The target is a bacterial DUF5678 domain-containing protein.

Target sequence: MTDKKRFLEKNSILIKEFDRYVLEHPAFANKIPDNALVVMHLEGDDEFNNWAKETAQSVAEKDNPIVYVTITELKPVRSRIEKLKLELAA

Starting antibody Fv, numbered sequentially along each chain: VH: QVQLVQSGAEVKKPGSSVKVSCKASGYTSDDYLISWVRQAPGQGLEYLGIIDLEDGETNYNEKFKGRVTITADKSTSTAYMELSSLRSEDTAVYYCARGPLMDFESPNPEFVWGQGTMVTVSS VL: DVVMTQSPLSLPVTLGQPASISCRSSQNFLNLLGLPNLYWFQQRPGQSPRRLIYKVSKRDSGVPDRFSGSGSGTDFTLKISRVEAEDVGVYYCMQSLFDTWTFGQGTKLEIK

Backbone model:
């Protein structure tokens, strides 16, 4: 997998997590300026953060203030099974 | 220039399957995706799914998940779309299209449509 | 899931007059997932779609300069400065999101 694809996959994951966060915290959207280009950073991942910053600077228009949302901690990936039932067939 | 050439028209019965091919000719690049899109008569474009030719990774429209399978053969530069359990409402022109993984890194990213394949589902 | 919404869906226009088609992404914010990959396609009757605009505002090769694309926030616009008879067809916006493509519903442009 190329570095480009690795960065795109991480970017997609973080954007989806941020969209979910905003749904759960709707007042947070008011803190984002109009026309802002929202750029995801993950604390501790300098390669990804540099890629995202350089990409944003390359694509942003003059009226797109760049806003960095830095995720400082992600919960670990866990099973989505909340409940289960085990049955032995007779 | 890349050209996408699709297999010919098909007439199918309800409950059967169809497999449409899409061959890329000319220069090809591992940085491009192949998407499958259909259009019922008089209707808009409907995305079915996408495949990355480099690693075979796919993503499907949830509406068609379980009925659509997209595959690729890198050695022949050919993508395939198979739609199973056909219904009359699956009658449509099926297009393949090729575009870049990331277009902002290319000054003029290549984007090409196939000629379309008519699939008619009738009893 | 991202939805692209076009307006209007039907656009009758007098020859020589301007036309404008809008397309809105359901994303809450501009982000690196979709912004650089916004396209406009033209589909003439009986033909495959043809790319008109890529990267929001860049015309494809051979596309007349009467076609222009622009964007503000998550709202995008295709304009035709003077409609000609050959412009009849259906126009689609599309966002190329890394692992999927999302089309608008289409806008049918007709003369008169």
């Amino acid at each position: 997998m190329t570095d480009k694809k690795r960065f795109l996959e991480k970017n997609s994951i973080l954007i989806k997590e941020f969209d979910r966060y905003v749904l759960e915290h709707p007042a947070f959207a008011n803190k984002i300026p109009d026309n802002a280009l929202v750029v995801m950073h993950l604390e501790g991942d300098d390669e990804f953060n540099n890629w995202a910053k350089e990409t944003a600077q390359s694509v942003a228009e003059k009226d797109n203030p760049i806003v960095y949302v830095t995720i400082t901690e992600l919960k670990p990936v866990r099973s989505r099974i909340e409940k289960l039932k085990l049955e032995l067939a007779a | 220039q890349v050209q996408l050439v699709q297999s010919g028209a098909e007439v199918k019965k309800p409950g059967s399957s169809v497999k449409v091919s899409c061959k890329a000719s000319g220069y090809t690049s591992d940085d491009y995706l192949i998407s499958w899109v259909r259009q019922a008569p008089g209707q808009g474009l409907e995305y079915l799914g996408i495949i990355d030719l480099e690693d075979g990774e796919t993503n499907y429209n949830e509406k068609f998940k379980g009925r659509v399978t997209i595959t690729a053969d890198k050695s022949t530069s050919t993508a395939y779309m198979e739609l199973s359990s056909l219904r009359s409402e699956d009658t449509a022109v099926y297009y393949c299209a090729r575009g870049p993984l990331m277009d902002f890194e290319s000054p003029n990213p290549e984007f090409v449509w196939g000629q379309g394949t008519m699939v008619t589902v009738s009893s | 899931d991202v939805v692209m919404t076009q307006s209007p869906l039907s656009l009758p226009v007098t020859l020589g007059q301007p036309a404008s088609i809008s397309c809105r992404s359901s994303q809450n914010f501009l982000n690196l997932l979709g912004l650089p990959n916004l396209y406009w396609f033209q589909q003439r009757p009986g033909q495959s779609p043809r790319r008109l605009i890529y990267k929001v505002s860049k015309r494809d090769s051979g596309v007349p300069d009467r076609f222009s694309g622009s964007g503000s926030g998550t709202d995008f616009t295709l304009k035709i400065s003077r409609v000609e008879a050959e412009d009849v067809g259906v126009y689609y916006c599309m966002q190329s999101l890394f692992d999927t493509w999302t089309f608008g519903q289409g806008t049918k442009l007709e003369i008169k």

All structures and binding effects described here are computed predictions, not measurements.

## Variant 1: VL L32F

VL L32F, in CDR-L1, is predicted to weaken binding relative to the starting design. The leucine rests against target Leu37 on a strand and the helical residues Ala52, Thr55 and Ala56. With phenylalanine, the complex cannot be modelled reliably, so crowding by the larger ring is only a possible explanation. The starting design remains the incumbent, the best design so far.

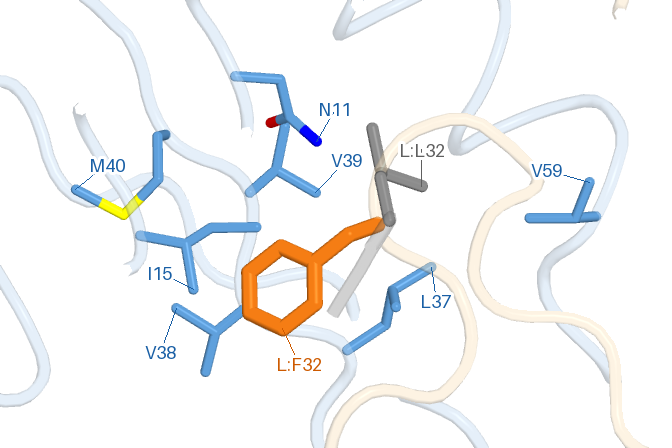
VL L32F overlaid on the earlier pose, with the old side chain in gray, the new one in orange, and nearby target residues, including Leu37, Val38 and Met40, in blue. Only one of the repeated predictions is pictured each time, with dashes for its possible hydrogen bonds; the description keeps to bonds found in a majority of the models.

## Variant 2: VH E57L

Computed binding goes down with VH E57L in CDR-H2. The glutamate forms a salt bridge with target Lys5, although it also lies near the like-charged target Glu9. The variant has no dependable pose, but losing the bridge may cost more than relieving the repulsion returns. VH Glu57 stays.

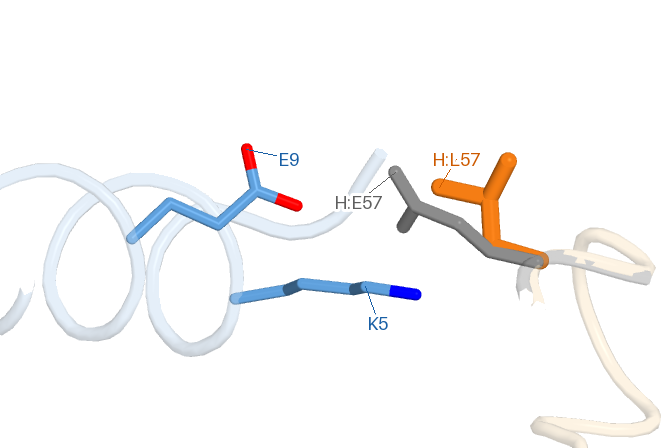
VH E57L overlaid on the earlier pose, beside target Lys5 and Glu9.

## Variant 3: VL D99M

The CDR-L3 mutation VL D99M gives a predicted gain. The aspartate has no consistent partner on the target, and methionine only grazes target Lys5, while VL Leu30 loses contact with target Ala36. These contacts do not readily explain the gain. The variant becomes the incumbent.

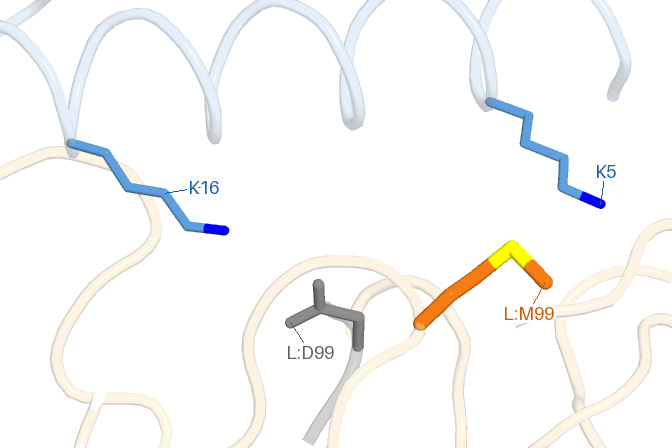
VL D99M with target Lys5 and Lys16.

## Variant 4: VL L35G and L97F

Together, VL L35G in CDR-L1 and VL L97F in CDR-L3 are expected to enhance affinity greatly. VL Leu97 meets only target Lys16, whereas phenylalanine covers Ser12, Ile15 and Lys16 along one face of a target helix. VL Leu35 has no persistent contact in the incumbent, and glycine just brushes target Ile15. Nearby, VL Leu32 picks up target Ile15 and VL Leu33 picks up target Ala52.

The ring plausibly buries more of the helix, and glycine may let CDR-L1 settle differently, but this variant cannot separate their contributions. Both mutations are carried forward.

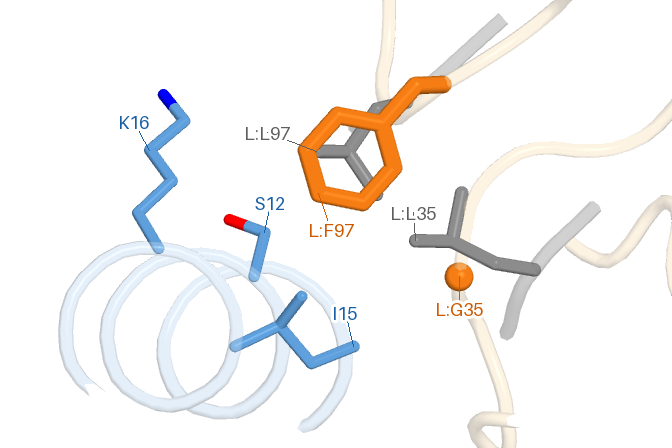
VL L97F and L35G with target Ser12, Ile15 and Lys16.

## Variant 5: VL F97A

VL F97A brings a predicted loss. Trimming the ring to a methyl group removes this position's contacts with target Ser12, Ile15 and Lys16. That suggests a large side chain is needed here to reach the helix, and the incumbent keeps VL Phe97.

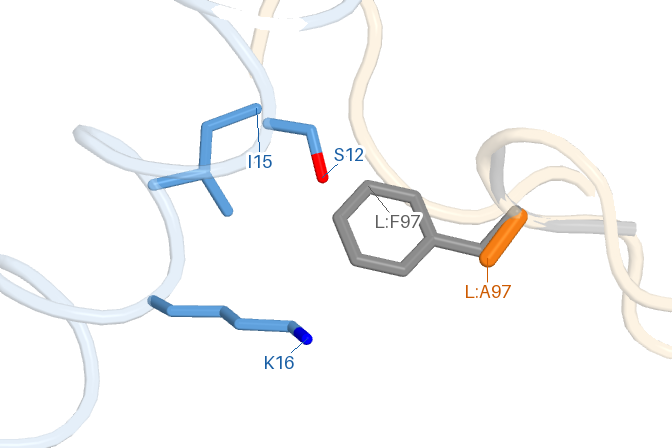
VL F97A beside target Ser12, Ile15 and Lys16.

## Variant 6: VL G34L

In CDR-L1, VL G34L is expected to reduce affinity. Glycine lightly touches target Asn11 and Ile15, while leucine presses against target Leu8 and Trp51. New contacts also join VL Gln27 to target Asp19 and VL Leu33 to target Leu37. However, VH Phe104 leaves target Leu8, and the salt bridge from VL Lys58 to target Glu61 disappears. The added bulk seems to win local packing by disturbing the wider fit, and the mutation is dropped.

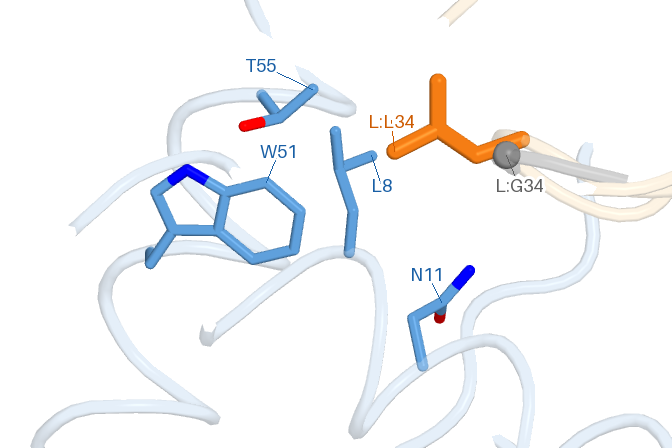
VL G34L among target Leu8, Asn11, Trp51 and Thr55.

## Variant 7: VL L32F

On the current incumbent, VL L32F is predicted to strengthen binding. VL Leu32 now lies against target Ile15, Phe18 and Val38, a different set of neighbours from those in variant 1. Phenylalanine keeps all three and adds target Met40. VL Phe29 gains target Asp19 and VL Leu30 gains target Val38, although VL Asn31 gives up its contact with target Leu37 and a hydrogen bond to the backbone of target Ala36.

The opposite outcomes of the same mutation probably reflect a repositioned loop, which now faces a hydrophobic patch with room for a ring. This variant becomes the incumbent.

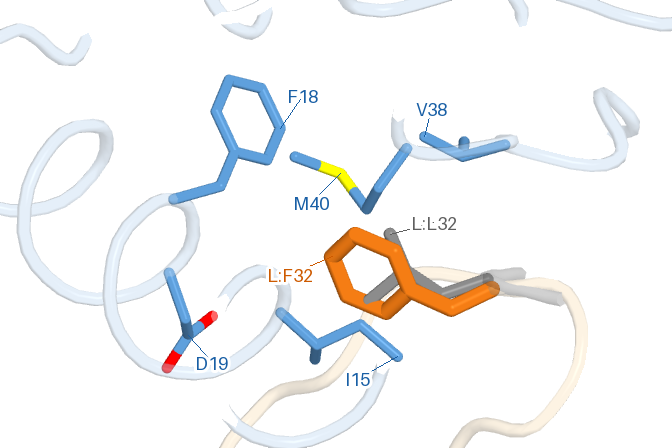
VL L32F with target Ile15, Phe18, Asp19, Val38 and Met40.

## Variant 8: VL W101L

Computed binding falls with VL W101L in CDR-L3. Neither residue makes lasting contact with the target, so direct interactions do not explain the result. The tryptophan may support the loop or the pairing of VH with VL, and it is retained.

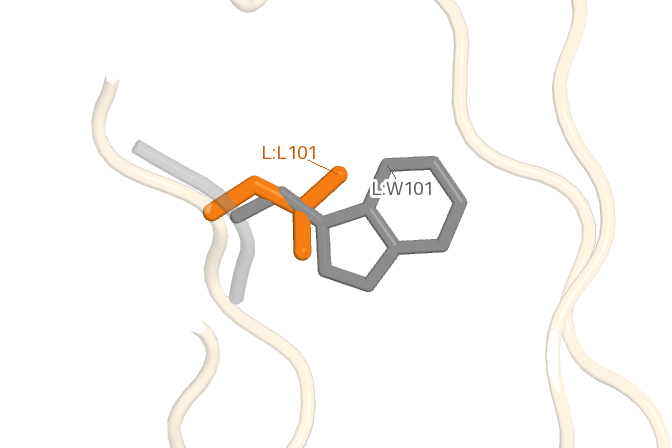
VL W101L, with no target residue close enough to be drawn.

## Variant 9: VH F104D and VL L30D

Pairing VH F104D in CDR-H3 with VL L30D in CDR-L1 produces a large predicted loss. VH Phe104 sits against target Leu8 and Thr55, but its replacement meets only target Val59. At VL position 30, the contact with target Val38 is lost. Both mutations put a charge, which is costly to bury, where a hydrophobic group covered the target. Either or both could be responsible, and neither is kept.

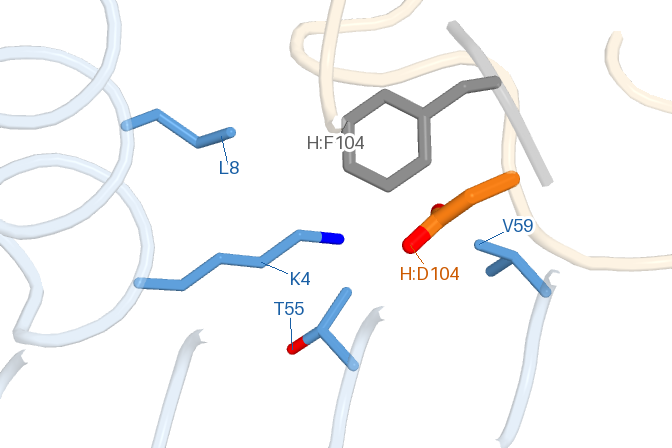
VH F104D with target Lys4, Leu8, Thr55 and Val59.

## Variant 10: VH E57Y

VH E57Y is predicted to weaken binding sharply. In the incumbent, the glutamate both lies against target Lys5 and pairs with its charge. Tyrosine, like leucine earlier, yields no trustworthy pose. Losses with two quite different neutral residues suggest that the negative charge matters, and the incumbent stands.

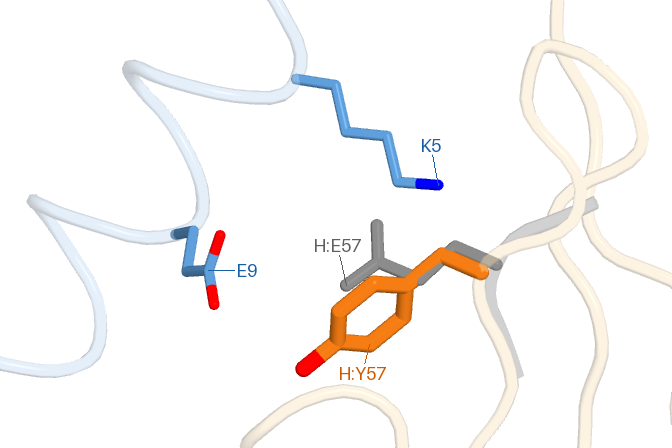
VH E57Y superimposed on the earlier pose, near target Lys5 and Glu9.

## Variant 11: VL F98S

A predicted loss follows from VL F98S in CDR-L3. The ring spans target Leu8, Glu9 and Ser12. Serine instead forms a hydrogen bond to target Lys16, and VL Leu30 parts from target Val38. The polar contact apparently cannot replace broad packing on the helix, so VL Phe98 stays.

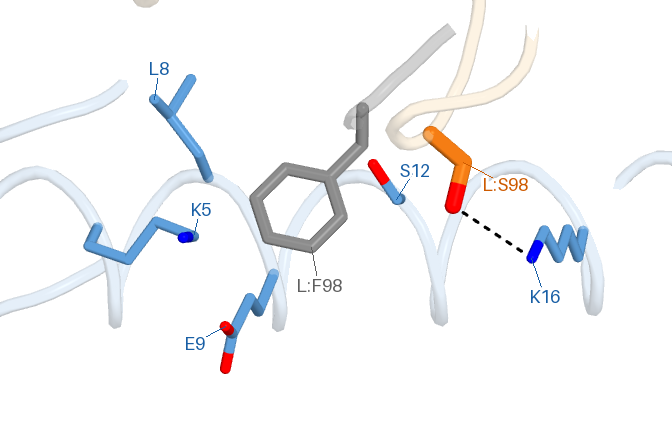
VL F98S with target Lys5, Leu8, Glu9, Ser12 and Lys16.

## Variant 12: VL G35Y

VL G35Y is expected to reduce affinity. Tyrosine makes fuller contact with target Ile15 than glycine does, and the rest of CDR-L1 changes partners. VL Leu30, Asn31 and Leu33 gain target Phe18, Leu37 and Trp51, respectively, while VL Phe29 loses target Asp19. The mostly added contacts leave the loss unexplained, though glycine may permit a more favorable loop shape. The mutation is not kept.

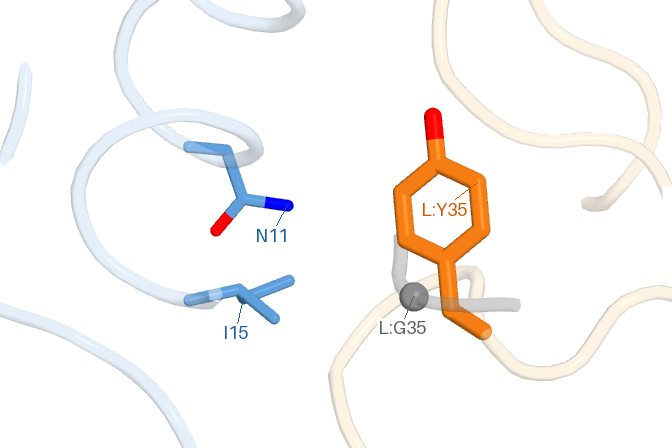
VL G35Y beside target Asn11 and Ile15.

## Variant 13: VL N31G

With VL N31G in CDR-L1, computed binding goes down. The backbone hydrogen bond to target Val38 survives, as it needs no side chain. However, VL Phe29 loses target Asp19 and VL Leu30 loses target Val38. A flexible glycine may loosen this part of the loop, and the incumbent keeps its asparagine.

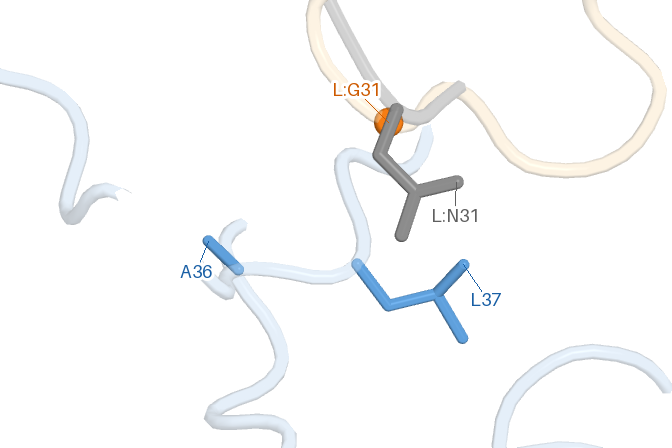
VL N31G beside target Ala36 and Leu37.

## Variant 14: VL G34A

With VL G34A in CDR-L1, computed binding goes up. Alanine preserves the glancing contacts with target Asn11 and Ile15 and adds another with target Leu8. A methyl group may fill a small space or steady the loop without the disruption seen with leucine. The variant becomes the incumbent.

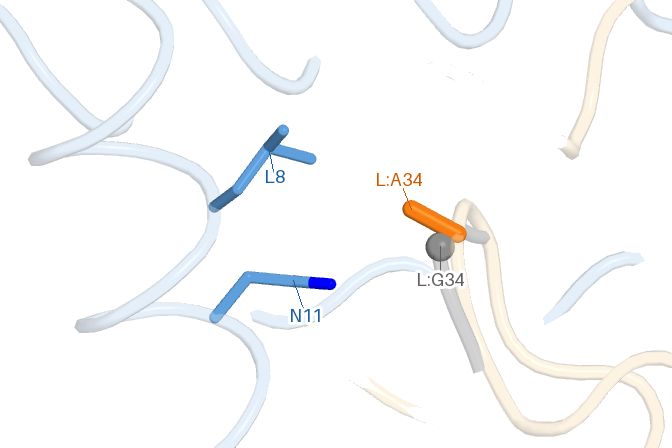
VL G34A beside target Leu8 and Asn11.

## Variant 15: VH D31E and E57Y

Combining VH D31E in CDR-H1 with VH E57Y in CDR-H2 is expected to reduce affinity greatly. In the incumbent, VH Asp31 contacts target Met1 and VH Glu57 bridges to target Lys5. The variant cannot be placed reliably. VH E57Y alone gives a large predicted loss in variant 10 and could account for this one, leaving the effect of VH D31E unknown. Neither mutation is kept.

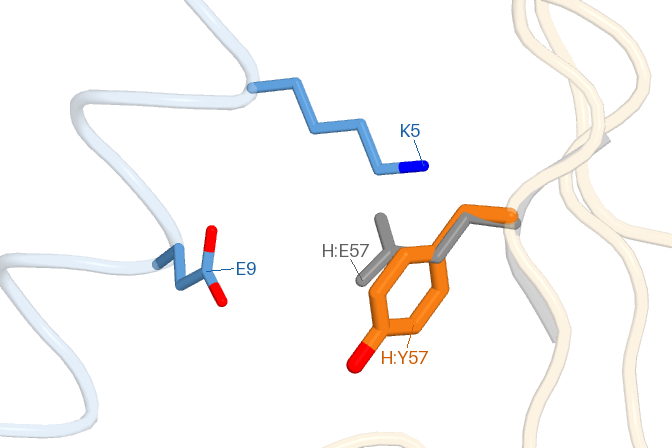
VH E57Y overlaid on the earlier pose, with target Lys5 and Glu9.

## Best overall design

Variant 14 ranks highest, with a large predicted gain over the start. It carries VL L32F, G34A, L35G, L97F and D99M, with VH unchanged.

Sequence: VH: QVQLVQSGAEVKKPGSSVKVSCKASGYTSDDYLISWVRQAPGQGLEYLGIIDLEDGETNYNEKFKGRVTITADKSTSTAYMELSSLRSEDTAVYYCARGPLMDFESPNPEFVWGQGTMVTVSS VL: DVVMTQSPLSLPVTLGQPASISCRSSQNFLNFLAGPNLYWFQQRPGQSPRRLIYKVSKRDSGVPDRFSGSGSGTDFTLKISRVEAEDVGVYYCMQSFFMTWTFGQGTKLEIK

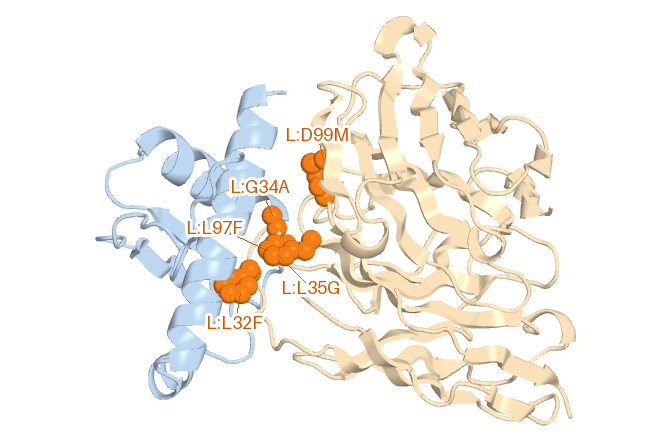
The whole final complex, with the target in pale blue, the binder in pale orange, and side chains that differ from the start as orange spheres.

## What the target wants from a binder

The predictions favor hydrophobic coverage of the target's helical face from Leu8 to Phe18 and of the neighbouring strand. Phenylalanine suits VL 97 and 98 along the helix, and suits VL 32 when that position faces target Ile15, Phe18 and Val38. VL Leu30 and Leu33 and VH Leu101, Met102 and Phe104 extend the packing, while VL Asn31 and Leu33 form backbone hydrogen bonds with target Val38. Methionine is preferred to aspartate at VL 99, for unclear reasons.

Charge pairing completes the modelled interface. VH Asp52, Asp55 and Glu57 engage target Lys5, and VL Lys58 pairs with target Glu61, although only VH Glu57 is probed by mutation.

Small residues are favored at VL 34 and 35, with alanine and glycine, respectively, the best of those tried. The predictions argue against bulk at those two sites, neutral replacements for VH Glu57, aspartates at VH 104 and VL 30 together, glycine at VL 31, and smaller residues in place of VL Phe97, Phe98 or Trp101.